# Nanobody variants against a YlxR domain-containing protein

The target is a YlxR domain-containing protein from Actinomycetes.

Target sequence: MRTCVGCRSRDLRSDLVRLVARTDDGPAGAAQTAVLVVDVRRSLPGRGAWLHPRMRCLELAERRHAFPRALRLRSALDASGVRQFLVGLGAE

Starting nanobody: QLQLVESGGGLVQAGGSMRLSCAASGTIDDYIAGWHRQAPGKQRELVAKIFGSFTRYDDSVKGRFTISRDNTKNTVYLQMNSLKVEDTAVYYCAAHNVENLADSYWGQGTQVTVSS

Here is the predicted structure of the unmutated complex.
Amino acid sequence: MRTCVGCRSRDLRSDLVRLVARTDDGPAGAAQTAVLVVDVRRSLPGRGAWLHPRMRCLELAERRHAFPRALRLRSALDASGVRQFLVGLGAE
Amino acid sequence: QLQLVESGGGLVQAGGSMRLSCAASGTIDDYIAGWHRQAPGKQRELVAKIFGSFTRYDDSVKGRFTISRDNTKNTVYLQMNSLKVEDTAVYYCAAHNVENLADSYWGQGTQVTVSS
Repeated sequence: MRTCVGCRSRDLRSDLVRLVARTDDGPAGAAQTAVLVVDVRRSLPGRGAWLHPRMRCLELAERRHAFPRALRLRSALDASGVRQFLVGLGAE
Repeated sequence: QLQLVESGGGLVQAGGSMRLSCAASGTIDDYIAGWHRQAPGKQRELVAKIFGSFTRYDDSVKGRFTISRDNTKNTVYLQMNSLKVEDTAVYYCAAHNVENLADSYWGQGTQVTVSS
């Protein structure tokens, strides 16, 4: 069982998507920029956040600033890859 | 380059069942796979999608159709039960790269004809 960071409901891991942050810093001294990656095979290292594959849950997580808290990050967060994945899946 | 080949279509009576297969030439683990259909004179429409364990269905087929995959065979299936005349169409397999939705592949289609 895992908790969706968007809607805060508990659900089976099989019904949730695992998201991890990949840090991709720019030139010297720039703040760390985190990119959310969909961990399809659940094999990527690091702390994960779990999300229902629904646009509503992504939007809730963004509004609540849930990803930085769940992933223990202070950097700016780029969720565009997750958004593209949900669009491709036809998530609502 | 990923190639997709559909099979399993044909003629079936209303109320019957049919299973479509889509064989991919390589791994599809990183793709959103799915089935679309196009009836004569209509636009192609989504039937079902699958990515990992996640599935989505058009409302018109929920409860009747089941999409599944076998990763050891790089194959996606569509089990169609309780078929209706309005399910008559050419069915296309598709795969869309999760990191780049413009990177997509389509099969040539298999005809499904449901007779009353």

All structures, and all judgments of whether a mutation strengthens, weakens or preserves binding, are computed rather than measured.

## Step 1: S53N

S53N is evaluated and is predicted to bind about as strongly as the parent sequence, meaning the best design so far. In the binder's CDR2, S53 hydrogen-bonds to the backbone of target S14, whereas the longer asparagine finds no stable partner. Binder R56 also moves its hydrogen bond from the backbone of target P53 to that of G90. The S14 bond appears dispensable here, and the parent sequence is unchanged.

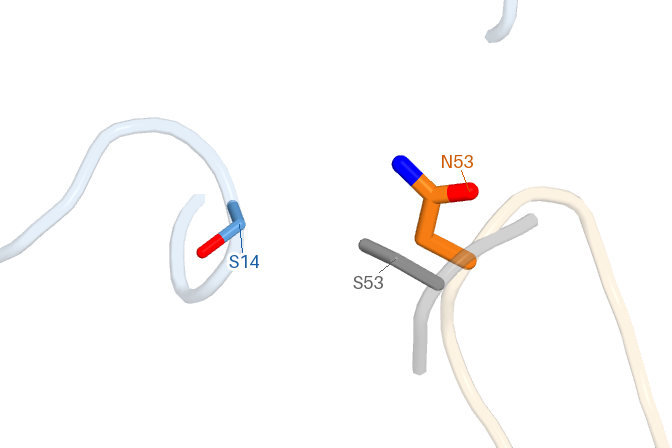
S53N near target S14, with the old side chain in gray, the new one in orange and the target in blue. Throughout, dashed lines are the polar contacts of just the one model drawn; the discussion ignores those that don't recur across predictions.

## Step 2: F51V and S53R

With F51V and S53R, the binder is expected to hold the target about as strongly as before. V51 keeps the phenylalanine's contacts with target V40 and F85 and adds L89, which binder I32 releases. R53 gives up the bond to target S14 and lies against the similarly charged target R42. The mutations may be individually harmless or may offset each other, and neither is kept.

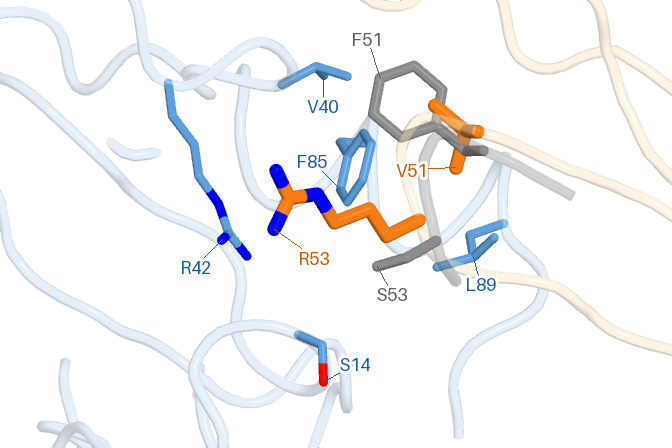
F51V and S53R with target S14, V40, R42, F85 and L89.

## Step 3: A33M

The predicted binding outlook for A33M is neutral. Binder A33, in CDR1, has no lasting contact with the target. The methionine variant cannot be placed reliably, so the contacts offer no explanation. Alanine stays.

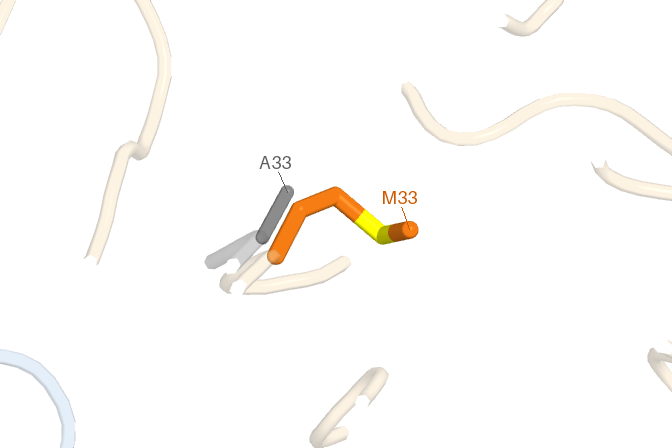
A33M, with no target residue near enough to draw.

## Step 4: G52Q

The G52Q variant's estimated affinity is close to that of the parent sequence. Glutamine gives this previously unengaged CDR2 position a hydrogen bond to the backbone of target V40, while binder R56 switches from target P53 to G90. The new bond may only repay the cost of ordering and desolvating a flexible side chain. The mutation is not kept.

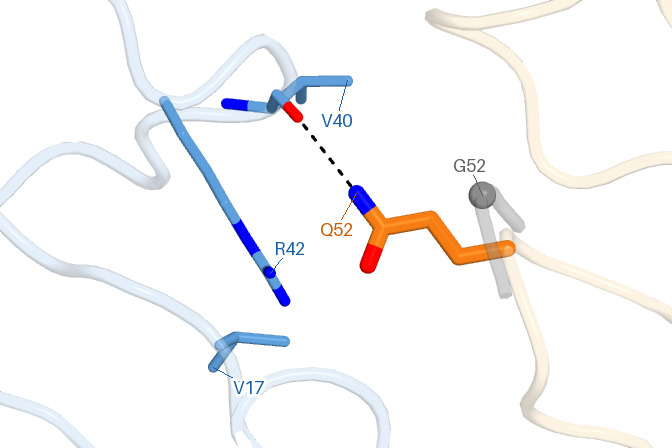
G52Q with target V17, V40 and R42.

## Step 5: S104T

The S104T variant is predicted to bind about as well as the parent sequence. Neither serine nor threonine engages the target steadily from this CDR3 position, so the extra methyl group probably has little to act on. Serine remains.

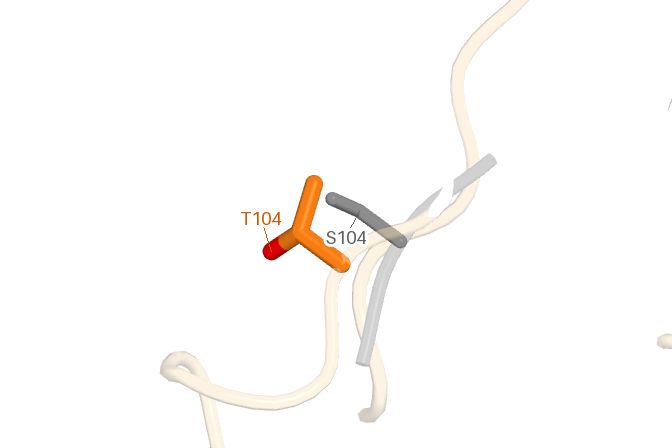
S104T, with no target residue within drawing distance.

## Step 6: G52R and E99N

Evaluated together, G52R and E99N give stronger predicted binding than the parent sequence. In CDR2, R52 hydrogen-bonds to the backbone of target V40, despite the nearby positive charge of target R42. In CDR3, E99 only grazes target Q84, whereas N99 rests on target V38 and bonds to its backbone. Binder V98 also reaches V38, and binder D30 settles against target V40 and R41 as binder D29 loses its salt bridge to R41.

A short, neutral amide is well suited to pairing with exposed strand backbone, although this step cannot divide the credit. Both mutations enter the parent sequence.

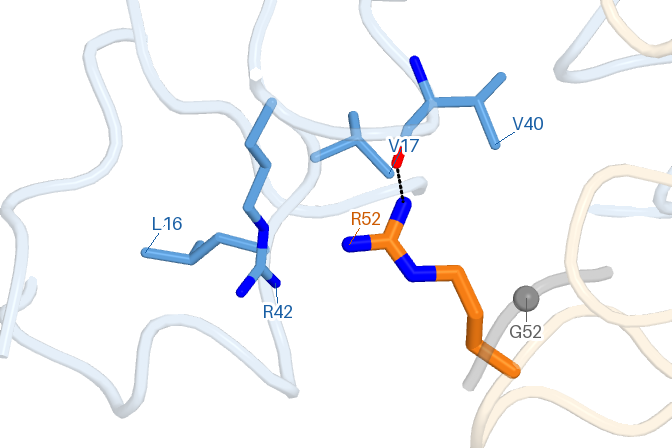
G52R with target L16, V17, V40 and R42.

## Step 7: F54Q and L101T

If the binder takes F54Q and L101T, it is expected to bind less strongly. In CDR2, F54 lies against target D15 and P53. Glutamine keeps only P53, and neighboring binder S53 loses its bond to target S14. In CDR3, threonine gives up the leucine's faint contacts with target Q84 and G88. Reduced hydrophobic packing at binder position 54 is a plausible cause, but it is not isolated. Both mutations are dropped.

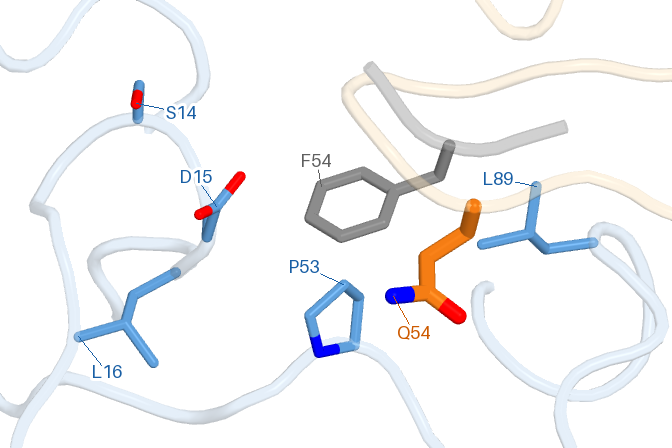
F54Q with target S14, D15, L16, P53 and L89.

## Step 8: H96L

The computed outlook for H96L is negative. Neither residue at this CDR3 position contacts the target steadily, yet binder I32 loses target F85, binder V98 loses target V38, and binder N99 loses its hydrogen bond to V38. Histidine may support the loop shape that presents these residues, and it is retained.

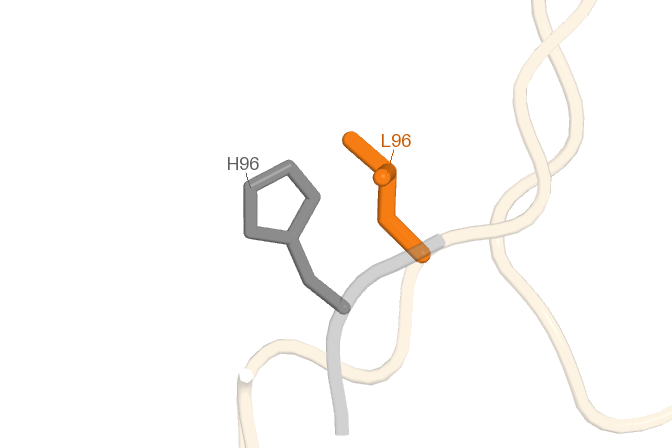
H96L, with no target residue close enough to show.

## Step 9: F54M

The affinity of the F54M variant is estimated to be near that of the parent sequence. Methionine keeps the contact with target P53 and trades D15 for L89, while binder S53 loses its bond to target S14. A flexible hydrophobic chain apparently can stand in for the aromatic ring. The parent sequence keeps F54.

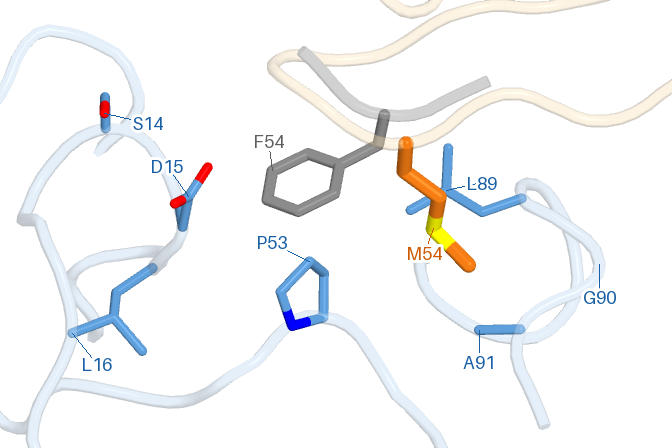
F54M with target S14, D15, L16, P53, L89, G90 and A91.

## Step 10: D30P

The D30P variant is predicted to bind less avidly than the parent sequence. Proline still lies against target V40 and R41, but it cannot form the aspartate's salt bridge to R41. The bond from binder S53 to target S14 also disappears. Losing the charge pair is a likely cause, though proline may also constrain the CDR1 backbone. D30 stays.

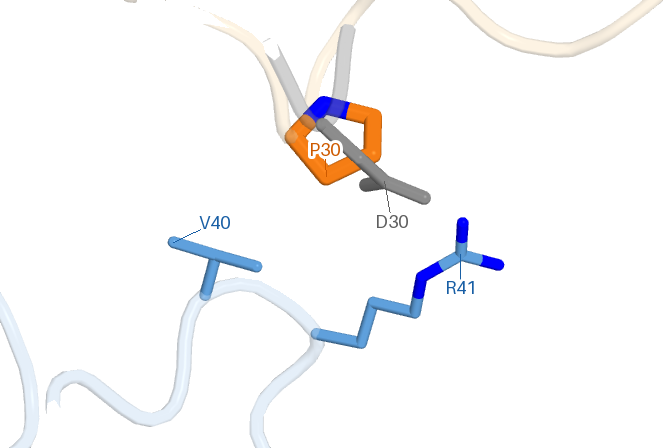
D30P with target V40 and R41.

## Step 11: R52G and V98A

R52G and V98A are evaluated as a pair, and modelled binding is about as strong as that of the parent sequence. Glycine removes the bond to the backbone of target V40, and A98 keeps target F85 but no longer reaches V38 or V40. In possible compensation, binder F54 gains target L16 and V17.

This variant retains N99 and holds its level without R52, which suggests that E99N matters more in step 6. Neither mutation is carried forward.

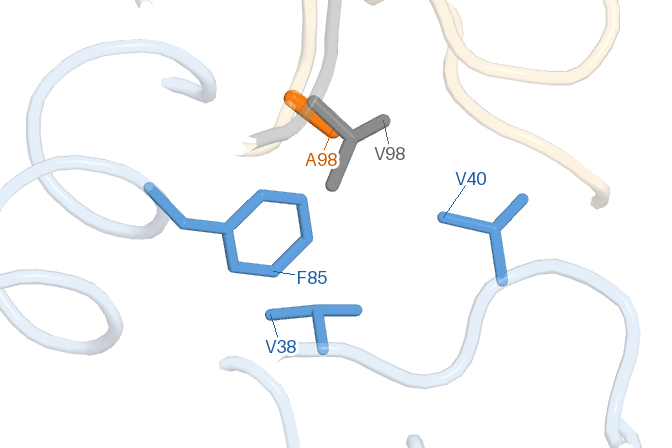
V98A with target V38, V40 and F85.

## Step 12: R52G and N99Y

Mutated by R52G and N99Y, the binder is expected to bind less strongly. Glycine again loses the bond to target V40. Y99 keeps a hydrogen bond to the backbone of target V38 but packs against V37 instead, and binder I32 loses target F85. Since R52G is tolerated alongside V98A, the bulky tyrosine is the likelier cause, though it is not tested alone. The parent sequence stands.

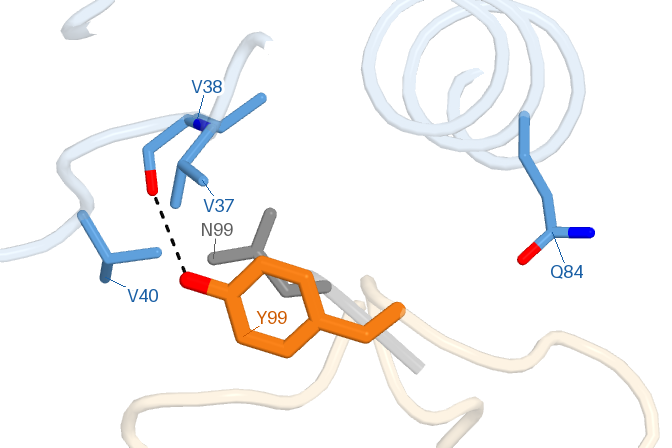
N99Y with target V37, V38, V40 and Q84.

## Step 13: K49Y

For K49Y, the predicted binding outlook is strongly negative. In CDR2, K49 hydrogen-bonds to the backbone of target G88 and lies along L89, at the end of a helix. Lysine suits such a site, since its slender chain can deliver an amine to exposed carbonyls. Tyrosine may be too broad and rigid, but the variant has no dependable modelled arrangement to confirm this. K49 is retained.

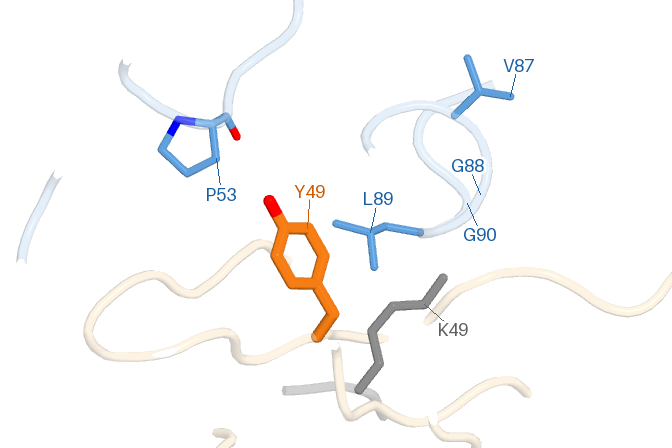
K49Y with target P53, V87, G88, L89 and G90.

## Step 14: L101A

The L101A variant's affinity is estimated to be higher than that of the parent sequence. The CDR3 leucine only brushes target Q84 and G88, and alanine brushes Q84 alone. Elsewhere, binder R52 gains a bond to the backbone of target L16, while binder D30 loses its packing against target V40 and R41. Trimming a large, poorly buried side chain may let the binder seat better, though the local contacts do not establish this. L101A joins the parent sequence.

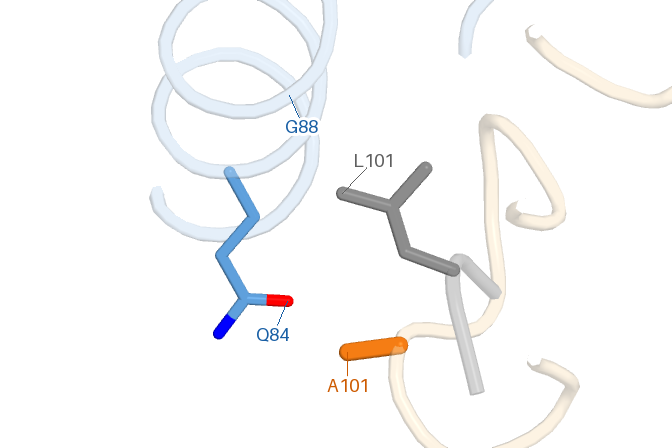
L101A with target Q84 and G88.

## Step 15: S53D and F54H

The variant with S53D and F54H is expected to bind less avidly than the parent sequence. D53 loses the serine's bond to target S14. Binder F54 now touches target D15, V17, P53 and L89, of which histidine keeps only P53. As in step 7, a more polar residue at position 54 accompanies reduced packing, and the aspartate may also be repelled by target D15. The effects cannot be separated, and both mutations are dropped.

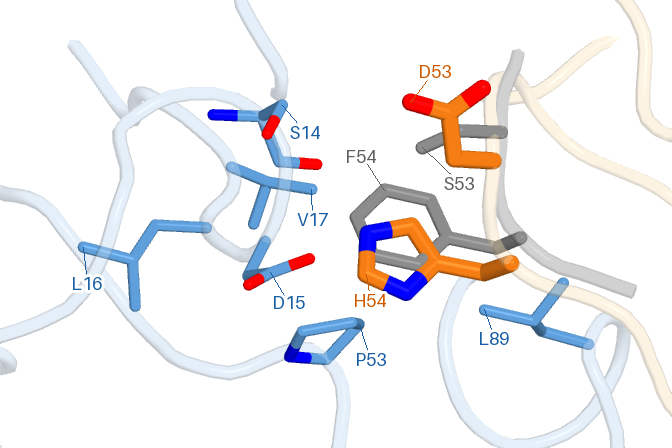
S53D and F54H with target S14, D15, L16, V17, P53 and L89.

## Step 16: F51Y

On evaluation, F51Y is predicted to bind far more weakly than the parent sequence. Binder F51 sits against the hydrophobic target residues V40 and F85. No trustworthy structure emerges for the variant, but its added hydroxyl may lack room or a polar partner there. That would fit the tolerance of the smaller, nonpolar valine in step 2. F51 stays.

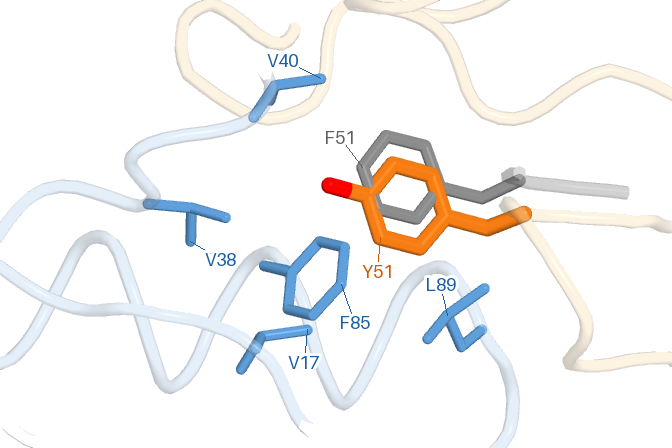
F51Y with target V17, V38, V40, F85 and L89.

## Step 17: R56L

If the binder carries R56L, it is predicted to bind much less strongly. R56, in CDR2, makes only glancing contact with target L89 and G90 in the parent sequence, and the variant's placement is uncertain, so the contacts do not explain so large a loss. Arginine's backbone hydrogen bonds in earlier variants hint at a polar role that leucine cannot fill. R56 is kept.

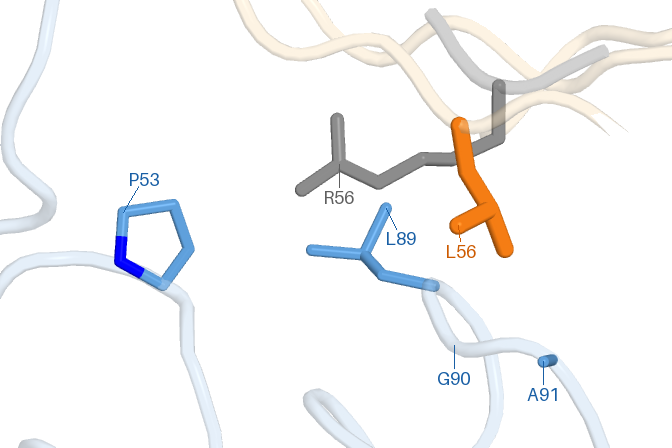
R56L with target P53, L89, G90 and A91.

## Step 18: S53N

On the current parent sequence, the computed outlook for S53N is positive. Asparagine preserves the serine's hydrogen bond to the backbone of target S14, and binder R52 now bonds to that backbone too. In step 1 the same mutation loses the bond and is predicted to be neutral. The intervening mutations, perhaps especially the adjacent R52, seem to change what asparagine can do. S53N is kept.

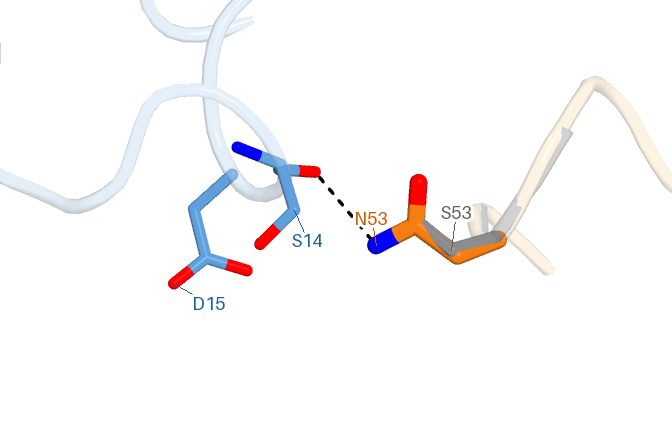
S53N with target S14 and D15.

## The resulting design

The best design carries G52R, S53N, E99N and L101A. Its predicted binding is far better than that of the starting nanobody, and its interface is modelled with confidence.

Final sequence: QLQLVESGGGLVQAGGSMRLSCAASGTIDDYIAGWHRQAPGKQRELVAKIFRNFTRYDDSVKGRFTISRDNTKNTVYLQMNSLKVEDTAVYYCAAHNVNNAADSYWGQGTQVTVSS

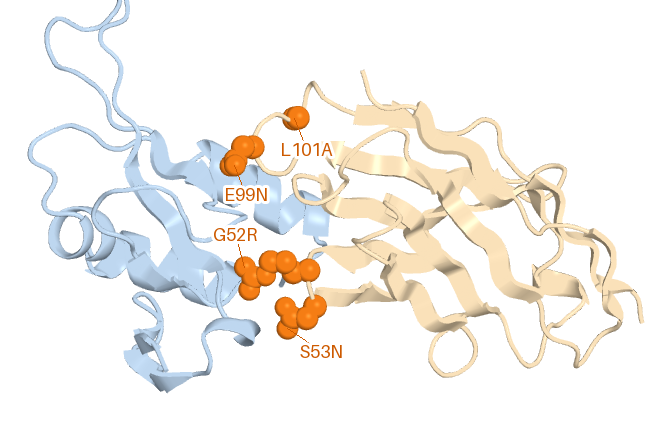
The whole final complex, with the target in pale blue, the binder in pale orange and the side chains that differ from the start as orange spheres.

## What this target wants from a binder

The predictions favor a hydrophobic center. Binder I32, F51 and V98 gather around target F85, with I32 extending to G88 and L89, and F51 to V40. Binder position 51 appears to need a nonpolar side chain. Position 54, against target P53 and L89, accepts phenylalanine or methionine.

Around this center they favor polar residues that bond to the target's backbone: binder K49 to G88, R52 to S14 and L16, N53 to S14, R56 to G90, and N99 to V38. The benefit of N53 depends on the surrounding sequence. Salt bridges join binder D30 to target R41 and, in the final model, binder R56 to target E92. In CDR3, histidine is preferred to leucine at position 96, and alanine to leucine at 101.

The predictions argue most strongly against K49Y, F51Y and R56L, and also against D30P. Polar replacements at binder position 54, aspartate at 53 and tyrosine at 99 look unfavorable too, with less certainty because each appears only alongside another mutation.